# Fitting an antibody to a Neisseria c-type cytochrome

This site on a Neisseria c-type cytochrome poses a problem of mixed chemistry. Its helices and loops place greasy side chains beside charged ones and exposed backbone, so a binder must cover nonpolar surface without stranding polar groups that would otherwise be in water.

Target sequence: MPLTAEEEAKVKAGPSKASNKEDQIKLGKAVYNANCMACHGAEGKGVEGAFPPLANSDYLKADPKRGIHAILKGLSGKITVNGKEYNSVMPAVALNDEDTANVLTYILNSFNNGGGQIHAADVAKERGK

Starting antibody Fv, heavy and light variable domains: VH: QVQLVQSGGGVVQPGRSLKLSCLASGYLSSWSKMNWVKQRPGRGLEWIGRILFLYEITHYNQDFKDRFTISRDKSKNTLYLQMNSLRPEDTAVYYCARIFAYYLYDWGQGTLVTVSS VL: DIQMTQSPSTLSASVGDRVTITCKASENIYNVLSWYQQKPGKAPKLLIYGASRLQTGVPSRFSGSGSGTDFTLTISSLQPDDFATYYCGQLFDVPITFGQGTKVEVK

Predicted complex (target, then binder):
Amino acid sequence: MPLTAEEEAKVKAGPSKASNKEDQIKLGKAVYNANCMACHGAEGKGVEGAFPPLANSDYLKADPKRGIHAILKGLSGKITVNGKEYNSVMPAVALNDEDTANVLTYILNSFNNGGGQIHAADVAKERGK
Amino acid sequence: QVQLVQSGGGVVQPGRSLKLSCLASGYLSSWSKMNWVKQRPGRGLEWIGRILFLYEITHYNQDFKDRFTISRDKSKNTLYLQMNSLRPEDTAVYYCARIFAYYLYDWGQGTLVTVSS
Amino acid sequence: DIQMTQSPSTLSASVGDRVTITCKASENIYNVLSWYQQKPGKAPKLLIYGASRLQTGVPSRFSGSGSGTDFTLTISSLQPDDFATYYCGQLFDVPITFGQGTKVEVK
Repeated sequence: MPLTAEEEAKVKAGPSKASNKEDQIKLGKAVYNANCMACHGAEGKGVEGAFPPLANSDYLKADPKRGIHAILKGLSGKITVNGKEYNSVMPAVALNDEDTANVLTYILNSFNNGGGQIHAADVAKERGK
Repeated sequence: QVQLVQSGGGVVQPGRSLKLSCLASGYLSSWSKMNWVKQRPGRGLEWIGRILFLYEITHYNQDFKDRFTISRDKSKNTLYLQMNSLRPEDTAVYYCARIFAYYLYDWGQGTLVTVSS
Repeated sequence: DIQMTQSPSTLSASVGDRVTITCKASENIYNVLSWYQQKPGKAPKLLIYGASRLQTGVPSRFSGSGSGTDFTLTISSLQPDDFATYYCGQLFDVPITFGQGTKVEVK
């Protein structure tokens, strides 16, 4: 379902730009709670057979760009996460580059994923492809 | 562009149940979250909970989760609030409202519920 | 839970006055703050989003400012249509919470 022009403007307006990784994590948690938590859970555990875990995710750890692509374009088809198959559809999530970077940085630094930082420029580069 | 039209209120006795309805018309994006908000007379706004329409996943304010249930009817694009074991303090106007991104953007007209013996 | 505290609770004002309402969050919510107007018997209406951005159709005499924990709604020159109750609300974290409201009434 595409966004209206007014909804697109509100997405672009987003929260404040993060000035450091710690702000990205805090702002990213707000983005997560608003857009991701309903399916993936407060602890990122997902639901076996339905919604893959974001916690300790071998899928995301192998290539953080997978997180960017999932948000920008959605996911469909079979994937394997931590040895289990998932074949649900994840629709694209209507987030600007800053919000996408913040939520992925939150995910990488939460849920036992080993850290990392995604910049808005990284998201912009992948959106341009 | 979304219009929210509410129905189902009224006067009920304590201990009884009531189901409120909120019909969404117009264009509703799949990432919209529908909410119920309570406003007692002379009191402020209190968030009850929300449902993500796409997957029917609910989140509740802990103060309400024991007695109130949020659901939807996919075929009618309708949001429901089931209120059980009603008490006099549940007397309020109940609003449905749509969150998109970070804002309560569209509001229904409100439904008055009066719980009185 | 993030607690939102508005002041004042009631404000008496005349047409033409500059009106200022404050809202304080119990923790940093960045700019994820909205202001709503409610007239008797009506639903709340979004005025300001993102702390400082005017919603479509809202007169330019309304403005919002602040970030972090301290936020302000200003009406530069009060008009008869502006006598109402105003609420701040945060959607930064669940549960969603609102200030207790500020009633702007005729002096």

All structures and binding effects here come from computation, not experiment. Residues are numbered sequentially along each chain, not by an antibody scheme. Each step mutates the template, meaning the best design so far.

## Step 1

What is heavy-chain Tyr55→Leu/Tyr105→Arg likely to do to binding? Likely diminish it.

In CDR-H2, Tyr55 rests against target Cys39 and Phe51 and hydrogen-bonds to the Val89 backbone, whereas leucine keeps only Phe51. In CDR-H3, Tyr105 hydrogen-bonds to target Glu6 and lies against Lys10, but arginine finds no stable partner. Either loss could be responsible.

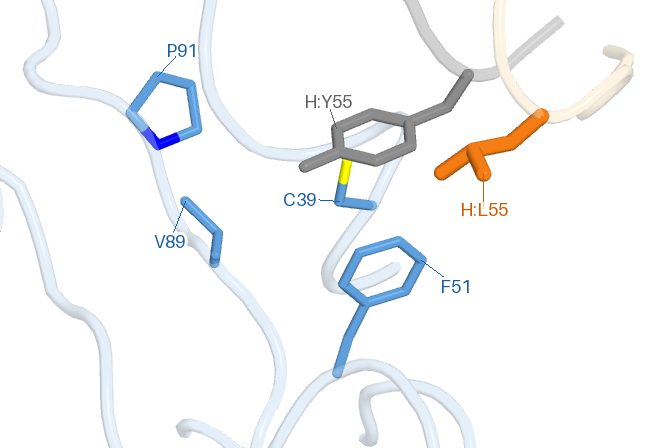
Heavy-chain Tyr55→Leu beside target Cys39, Phe51, Val89 and Pro91, with the old side chain gray, the new one orange and target residues blue. These views use one predicted model apiece and draw its polar contacts as dashes; only those that persist from model to model count as bonds in the text.

## Step 2

Is the light-chain Asn31→Lys variant going to bind the target worse? No, it is predicted to bind better, and it becomes the template.

Asn31, in CDR-L1, touches target Pro15 and hydrogen-bonds to Ser16, while lysine only grazes them. Elsewhere, heavy-chain Ile57 gains target Phe51 and light-chain Phe92 gains target Lys26. The contacts at position 31 itself do not explain the improvement.

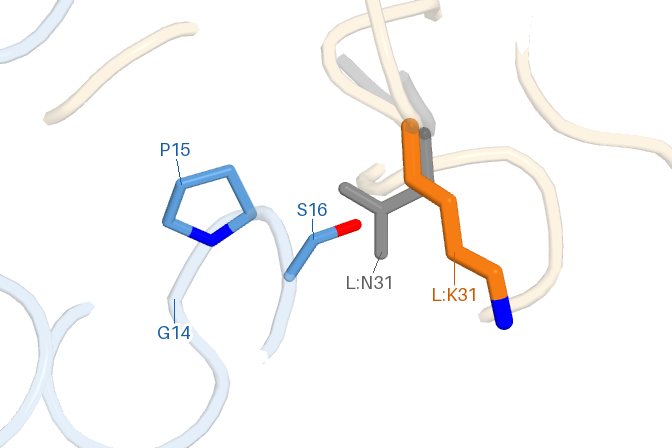
Light-chain Asn31→Lys beside target Gly14, Pro15 and Ser16.

## Step 3

Which is predicted to bind more strongly, light-chain Lys31→His or the template? The template appears stronger in the prediction.

Histidine loses even the faint contact with target Pro15 and Ser16, and light-chain Phe92 lets go of target Lys26. Lysine's charge or flexibility may matter, though such sparse contacts leave the reason open.

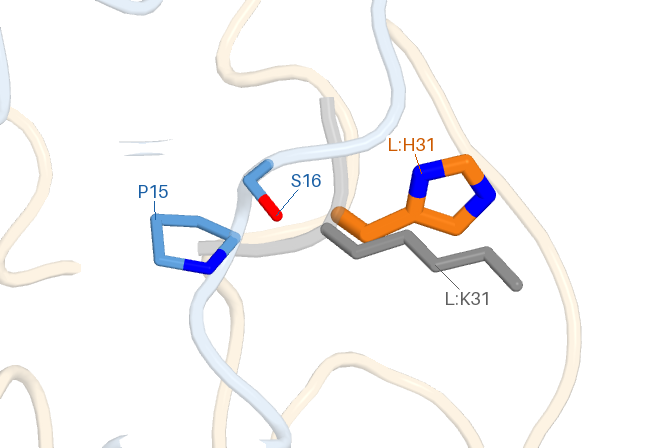
Light-chain Lys31→His beside target Pro15 and Ser16.

## Step 4

Would heavy-chain Ile57→Asp leave the antibody binding any differently? Yes, far more weakly, by prediction.

Ile57, in CDR-H2, covers target Ala38, Cys39 and Phe51; aspartate reaches only Ala38. A carboxylate is costly to pull out of water, and this nonpolar patch probably offers nothing in return.

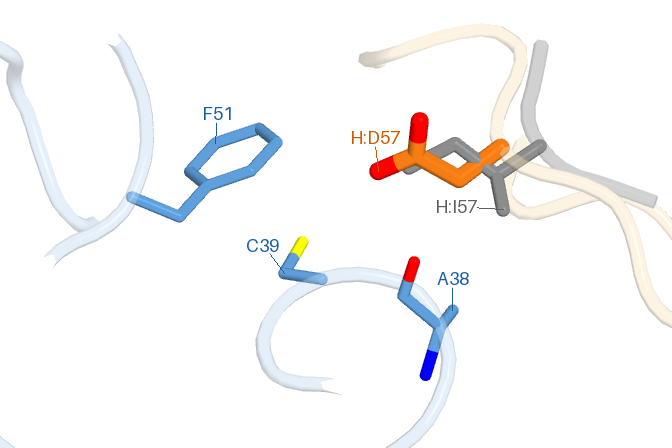
Heavy-chain Ile57→Asp beside target Ala38, Cys39 and Phe51.

## Step 5

Does light-chain Phe92→Glu bring about stronger binding? No, predicted binding weakens sharply.

Phe92, in CDR-L3, lies across target Lys26, Leu27 and Ala30. With glutamate, the complex cannot be modelled reliably. The nearby lysine might invite an acid, but nonpolar cover seems more valuable here.

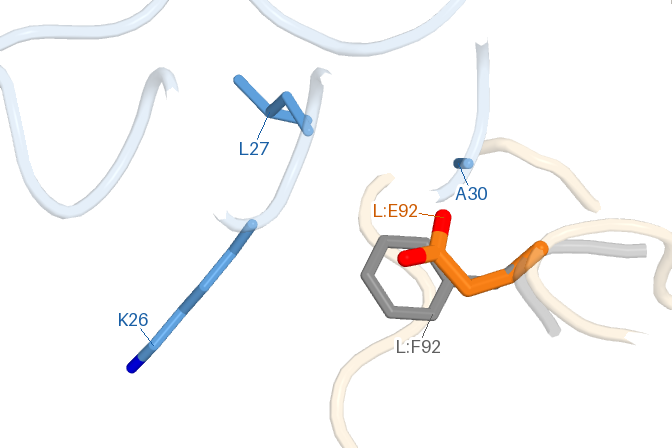
Light-chain Phe92→Glu beside target Lys26, Leu27 and Ala30.

## Step 6

What is light-chain Asp93→Leu likely to do to binding? Likely diminish it greatly.

Asp93, in CDR-L3, hydrogen-bonds to target Asn33, which leucine's side chain cannot do. Losing that polar partner is a plausible cause, although the variant yields no dependable arrangement to inspect.

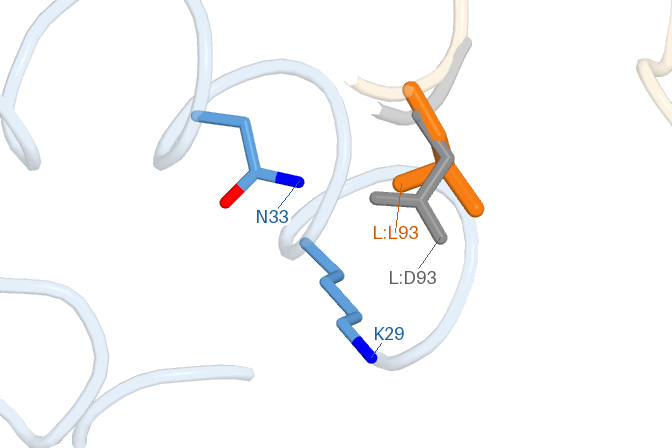
Light-chain Asp93→Leu beside target Lys29 and Asn33.

## Step 7

Is the variant with heavy-chain Phe100→Trp/light-chain Phe92→Val going to bind worse? Yes, it is expected to bind far worse.

Phe100, in CDR-H3, sits against target Leu3, Glu7 and Val11. Tryptophan keeps these and adds Lys10 and a hydrogen bond to the Glu7 backbone. Val92 gives up target Lys26 and Leu27, keeps Ala30 and bonds to Asn33 through its backbone. Lost cover at 92 would agree with step 5, but the mutations cannot be separated.

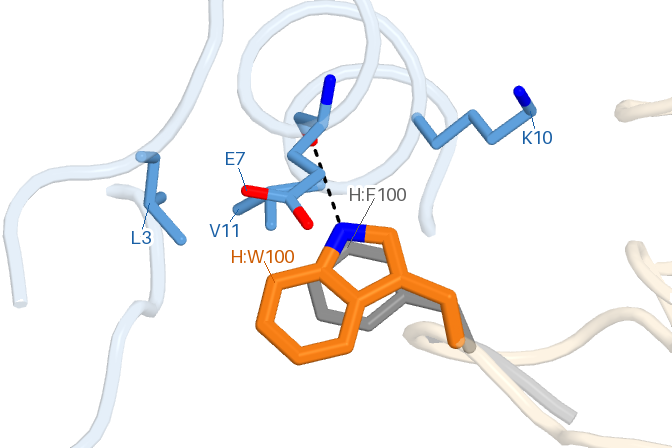
Heavy-chain Phe100→Trp beside target Leu3, Glu7, Lys10 and Val11.

## Step 8

Which is expected to bind more strongly, heavy-chain Tyr27→Arg/Ala101→Gln or the template? The variant appears stronger as modelled, and both mutations are carried forward.

In CDR-H1, Arg27 preserves tyrosine's hydrogen bond to the target Pro2 backbone and leans on Met1 instead of Pro2. In CDR-H3, Ala101 hardly reaches target Ala34, whereas the longer glutamine meets Val11. This step alone cannot say which helps.

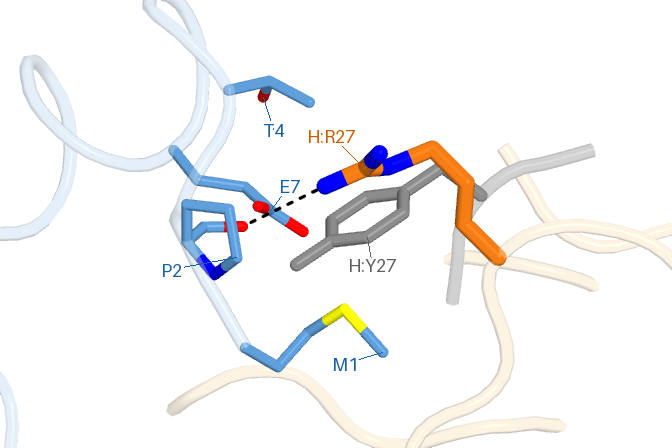
Heavy-chain Tyr27→Arg beside target Met1, Pro2, Thr4 and Glu7.

## Step 9

Would heavy-chain Arg27→Tyr leave the antibody binding any differently? No, essentially no differently in the prediction, so Arg27 stays.

Tyrosine touches target Met1 as arginine does, but lacks the bond to the Pro2 backbone. Since this reversal costs nothing evident, Gln101 probably supplies the gain in step 8.

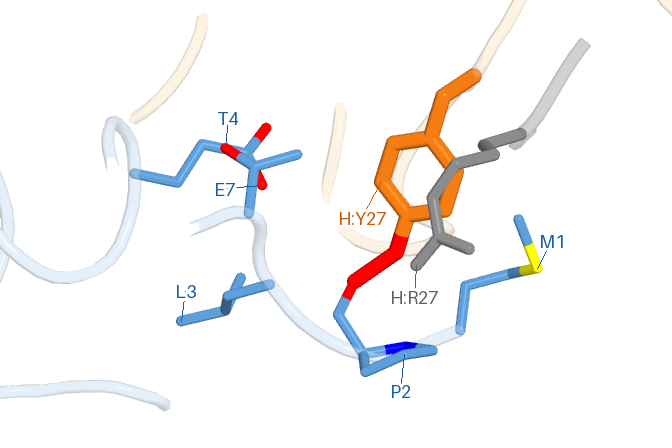
Heavy-chain Arg27→Tyr beside target Met1, Pro2, Leu3, Thr4 and Glu7.

## Step 10

Does light-chain Tyr49→Arg bring about stronger binding? No, modelled binding falls steeply.

Tyr49, a framework residue, lies against target Lys10. Arginine scarcely meets it, and light-chain Gln55 loses its hydrogen bonds to target Glu6 and Lys10. A ring can shelter lysine's carbon chain, while a second positive charge probably repels its tip.

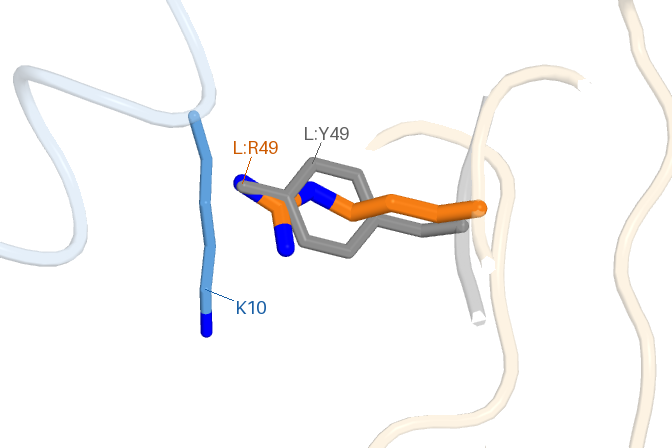
Light-chain Tyr49→Arg beside target Lys10.

## Step 11

What is light-chain Val32→Phe likely to do to binding? Likely enhance it, making this the new template.

Val32, in CDR-L1, touches only target Pro15. Phenylalanine extends to Leu27 and Ala30 as well, although heavy-chain Tyr102 loses its own contact with Ala30. The ring seems to fill nonpolar space that valine cannot span.

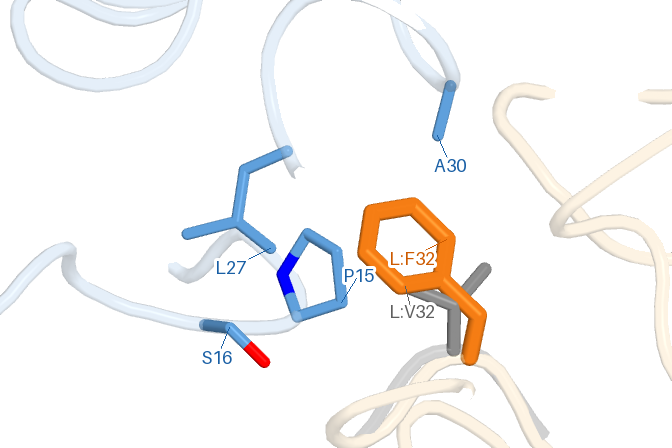
Light-chain Val32→Phe beside target Pro15, Ser16, Leu27 and Ala30.

## Step 12

Is the heavy-chain Tyr55→Pro/Tyr105→Asp variant going to bind worse? Yes, far worse, as computed.

Proline still touches target Cys39 and Phe51 but cannot bond to the Val89 backbone. Asp105 trades tyrosine's hydrogen bond to target Glu6 for a salt bridge with Lys10. Heavy-chain Ile57 and His59 also lose target Cys39 and Met37, respectively. Whatever the salt bridge contributes, it does not rescue the pair.

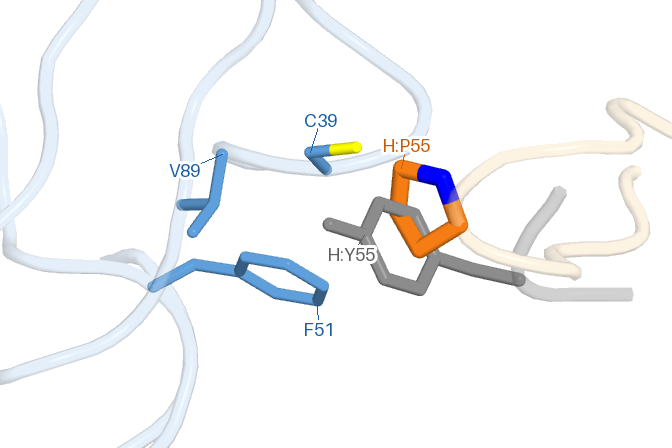
Heavy-chain Tyr55→Pro beside target Cys39, Phe51 and Val89.

## Step 13

Which is predicted to bind more strongly, light-chain Phe32→Ile/Tyr49→Gln or the template? The prediction favors the template.

Isoleucine, like the earlier valine, reaches target Pro15 but misses Leu27 and Ala30. Gln49 hydrogen-bonds to target Lys10 instead of lying against it. Losing either ring could account for the decline.

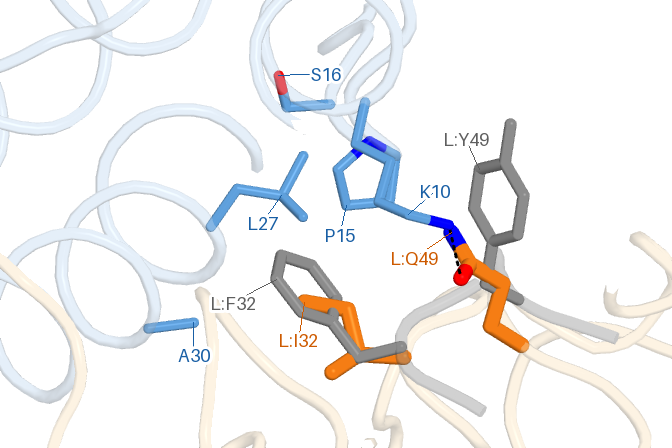
Light-chain Phe32→Ile/Tyr49→Gln beside target Lys10, Pro15, Ser16, Leu27 and Ala30.

## Step 14

Would heavy-chain Tyr102→Val/light-chain Tyr30→Asp leave the antibody binding any differently? Yes, it is expected to bind much more weakly.

Tyr102, in CDR-H3, covers target Pro15, Val31 and Ala34 and hydrogen-bonds to Asp99. Tyr30, in CDR-L1, covers target Lys26 and Leu27 and bonds to Asp23, which an aspartate might repel. The variant has no trustworthy modelled placement, and neither mutation can be singled out.

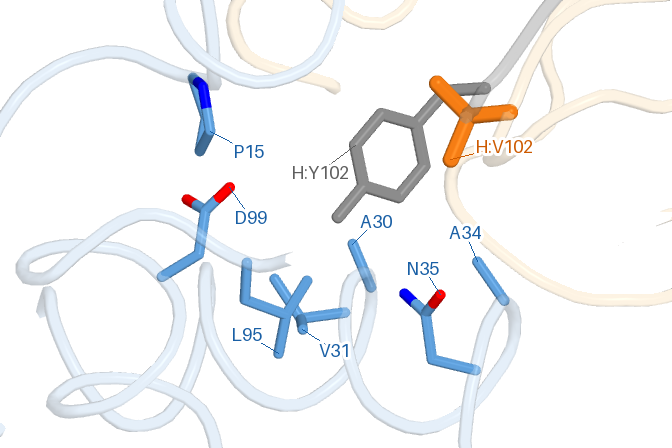
Heavy-chain Tyr102→Val amid target Pro15, Ala30, Val31, Ala34, Asn35, Leu95 and Asp99.

## Step 15

Does heavy-chain Tyr102→Phe bring about stronger binding? No, predicted binding weakens.

Phenylalanine keeps the contacts with target Pro15, Val31 and Ala34, losing only the hydrogen bond to Asp99. Because the side chains differ by just a hydroxyl, this comparison argues that the bond itself contributes.

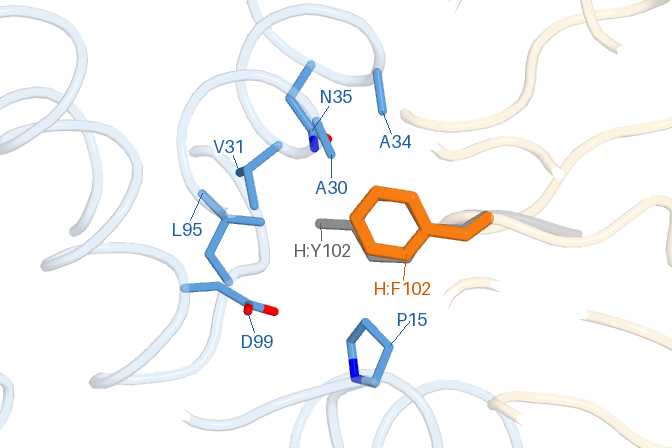
Heavy-chain Tyr102→Phe amid target Pro15, Ala30, Val31, Ala34, Asn35, Leu95 and Asp99.

## Step 16

What is heavy-chain Ile57→Leu/Phe100→Gln likely to do to binding? Likely diminish it.

Leu57 keeps target Ala38 and Cys39 but misses Phe51. Where Phe100 spans target Leu3, Glu7, Lys10 and Val11, glutamine retains only Glu7, and heavy-chain Gln101 also slips off Val11. Both mutations reduce nonpolar contact, so either may be responsible.

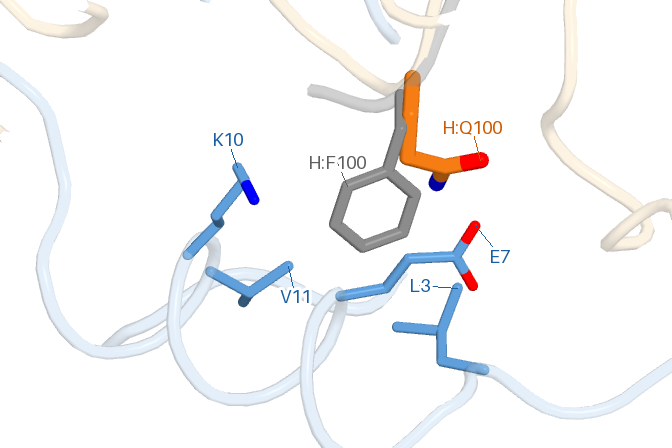
Heavy-chain Phe100→Gln beside target Leu3, Glu7, Lys10 and Val11.

## Step 17

Is the heavy-chain Tyr55→Pro variant going to bind worse? Yes, far worse by prediction.

As in step 12, proline keeps target Cys39 and Phe51 and loses the Val89 backbone bond, while heavy-chain His59 leaves target Met37. Proline alone thus suffices for a large loss, leaving Asp105's effect unknown. Leucine also lacks that bond, which suggests it matters, though proline may distort the loop too.

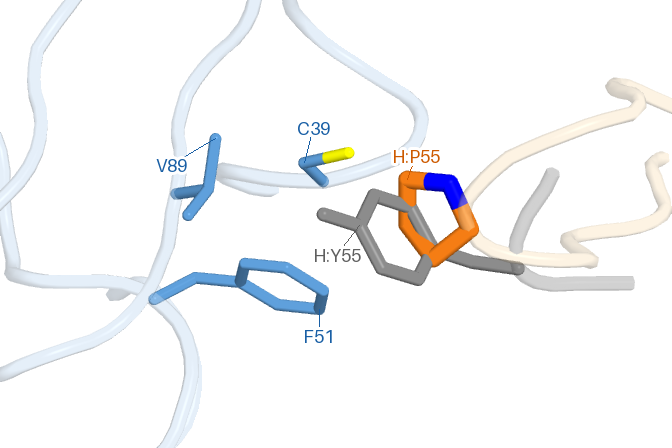
Heavy-chain Tyr55→Pro beside target Cys39, Phe51 and Val89.

## The resulting design

The best design is the template from step 11, carrying heavy-chain Tyr27→Arg/Ala101→Gln and light-chain Asn31→Lys/Val32→Phe. It is predicted to bind far better than the start, with a confidently modelled interface.

Final sequence: VH: QVQLVQSGGGVVQPGRSLKLSCLASGRLSSWSKMNWVKQRPGRGLEWIGRILFLYEITHYNQDFKDRFTISRDKSKNTLYLQMNSLRPEDTAVYYCARIFQYYLYDWGQGTLVTVSS VL: DIQMTQSPSTLSASVGDRVTITCKASENIYKFLSWYQQKPGKAPKLLIYGASRLQTGVPSRFSGSGSGTDFTLTISSLQPDDFATYYCGQLFDVPITFGQGTKVEVK

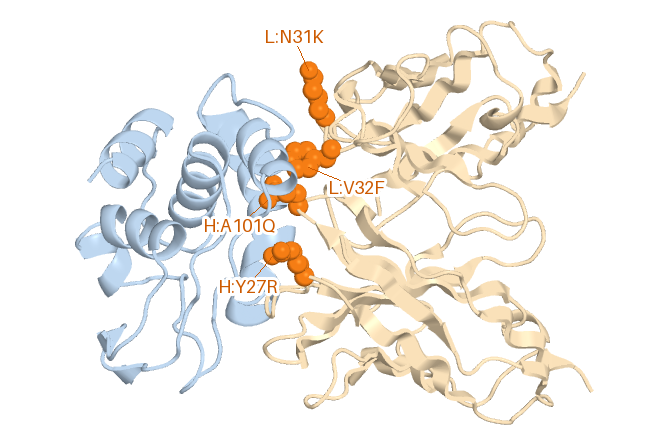
The whole final complex, with the target pale blue, the antibody pale orange and side chains that differ from the start as orange spheres.

## What this target wants from a binder

The predictions favor tyrosine where nonpolar surface adjoins a hydrogen-bond acceptor: heavy-chain Tyr55 for the target Val89 backbone and Tyr102 for target Asp99. Heavy-chain Tyr105 and light-chain Tyr30 play similar roles at target Glu6 and Asp23, but are tested only in pairs.

They also favor ample nonpolar cover: heavy-chain Ile57 on target Ala38, Cys39 and Phe51, light-chain Phe32 and Phe92 around target Ala30, light-chain Tyr49 along target Lys10, and probably heavy-chain Phe100 over target Leu3 and Val11.

Among polar residues, they prefer light-chain Asp93 facing target Asn33, lysine at light-chain 31, and heavy-chain Gln101, which in the final model touches target Val11 and bonds to the Ala94 backbone. Heavy-chain 27 accepts arginine or tyrosine.

They disfavor acids at heavy-chain 57 and light-chain 92, arginine at light-chain 49, leucine at light-chain 93 and proline at heavy-chain 55.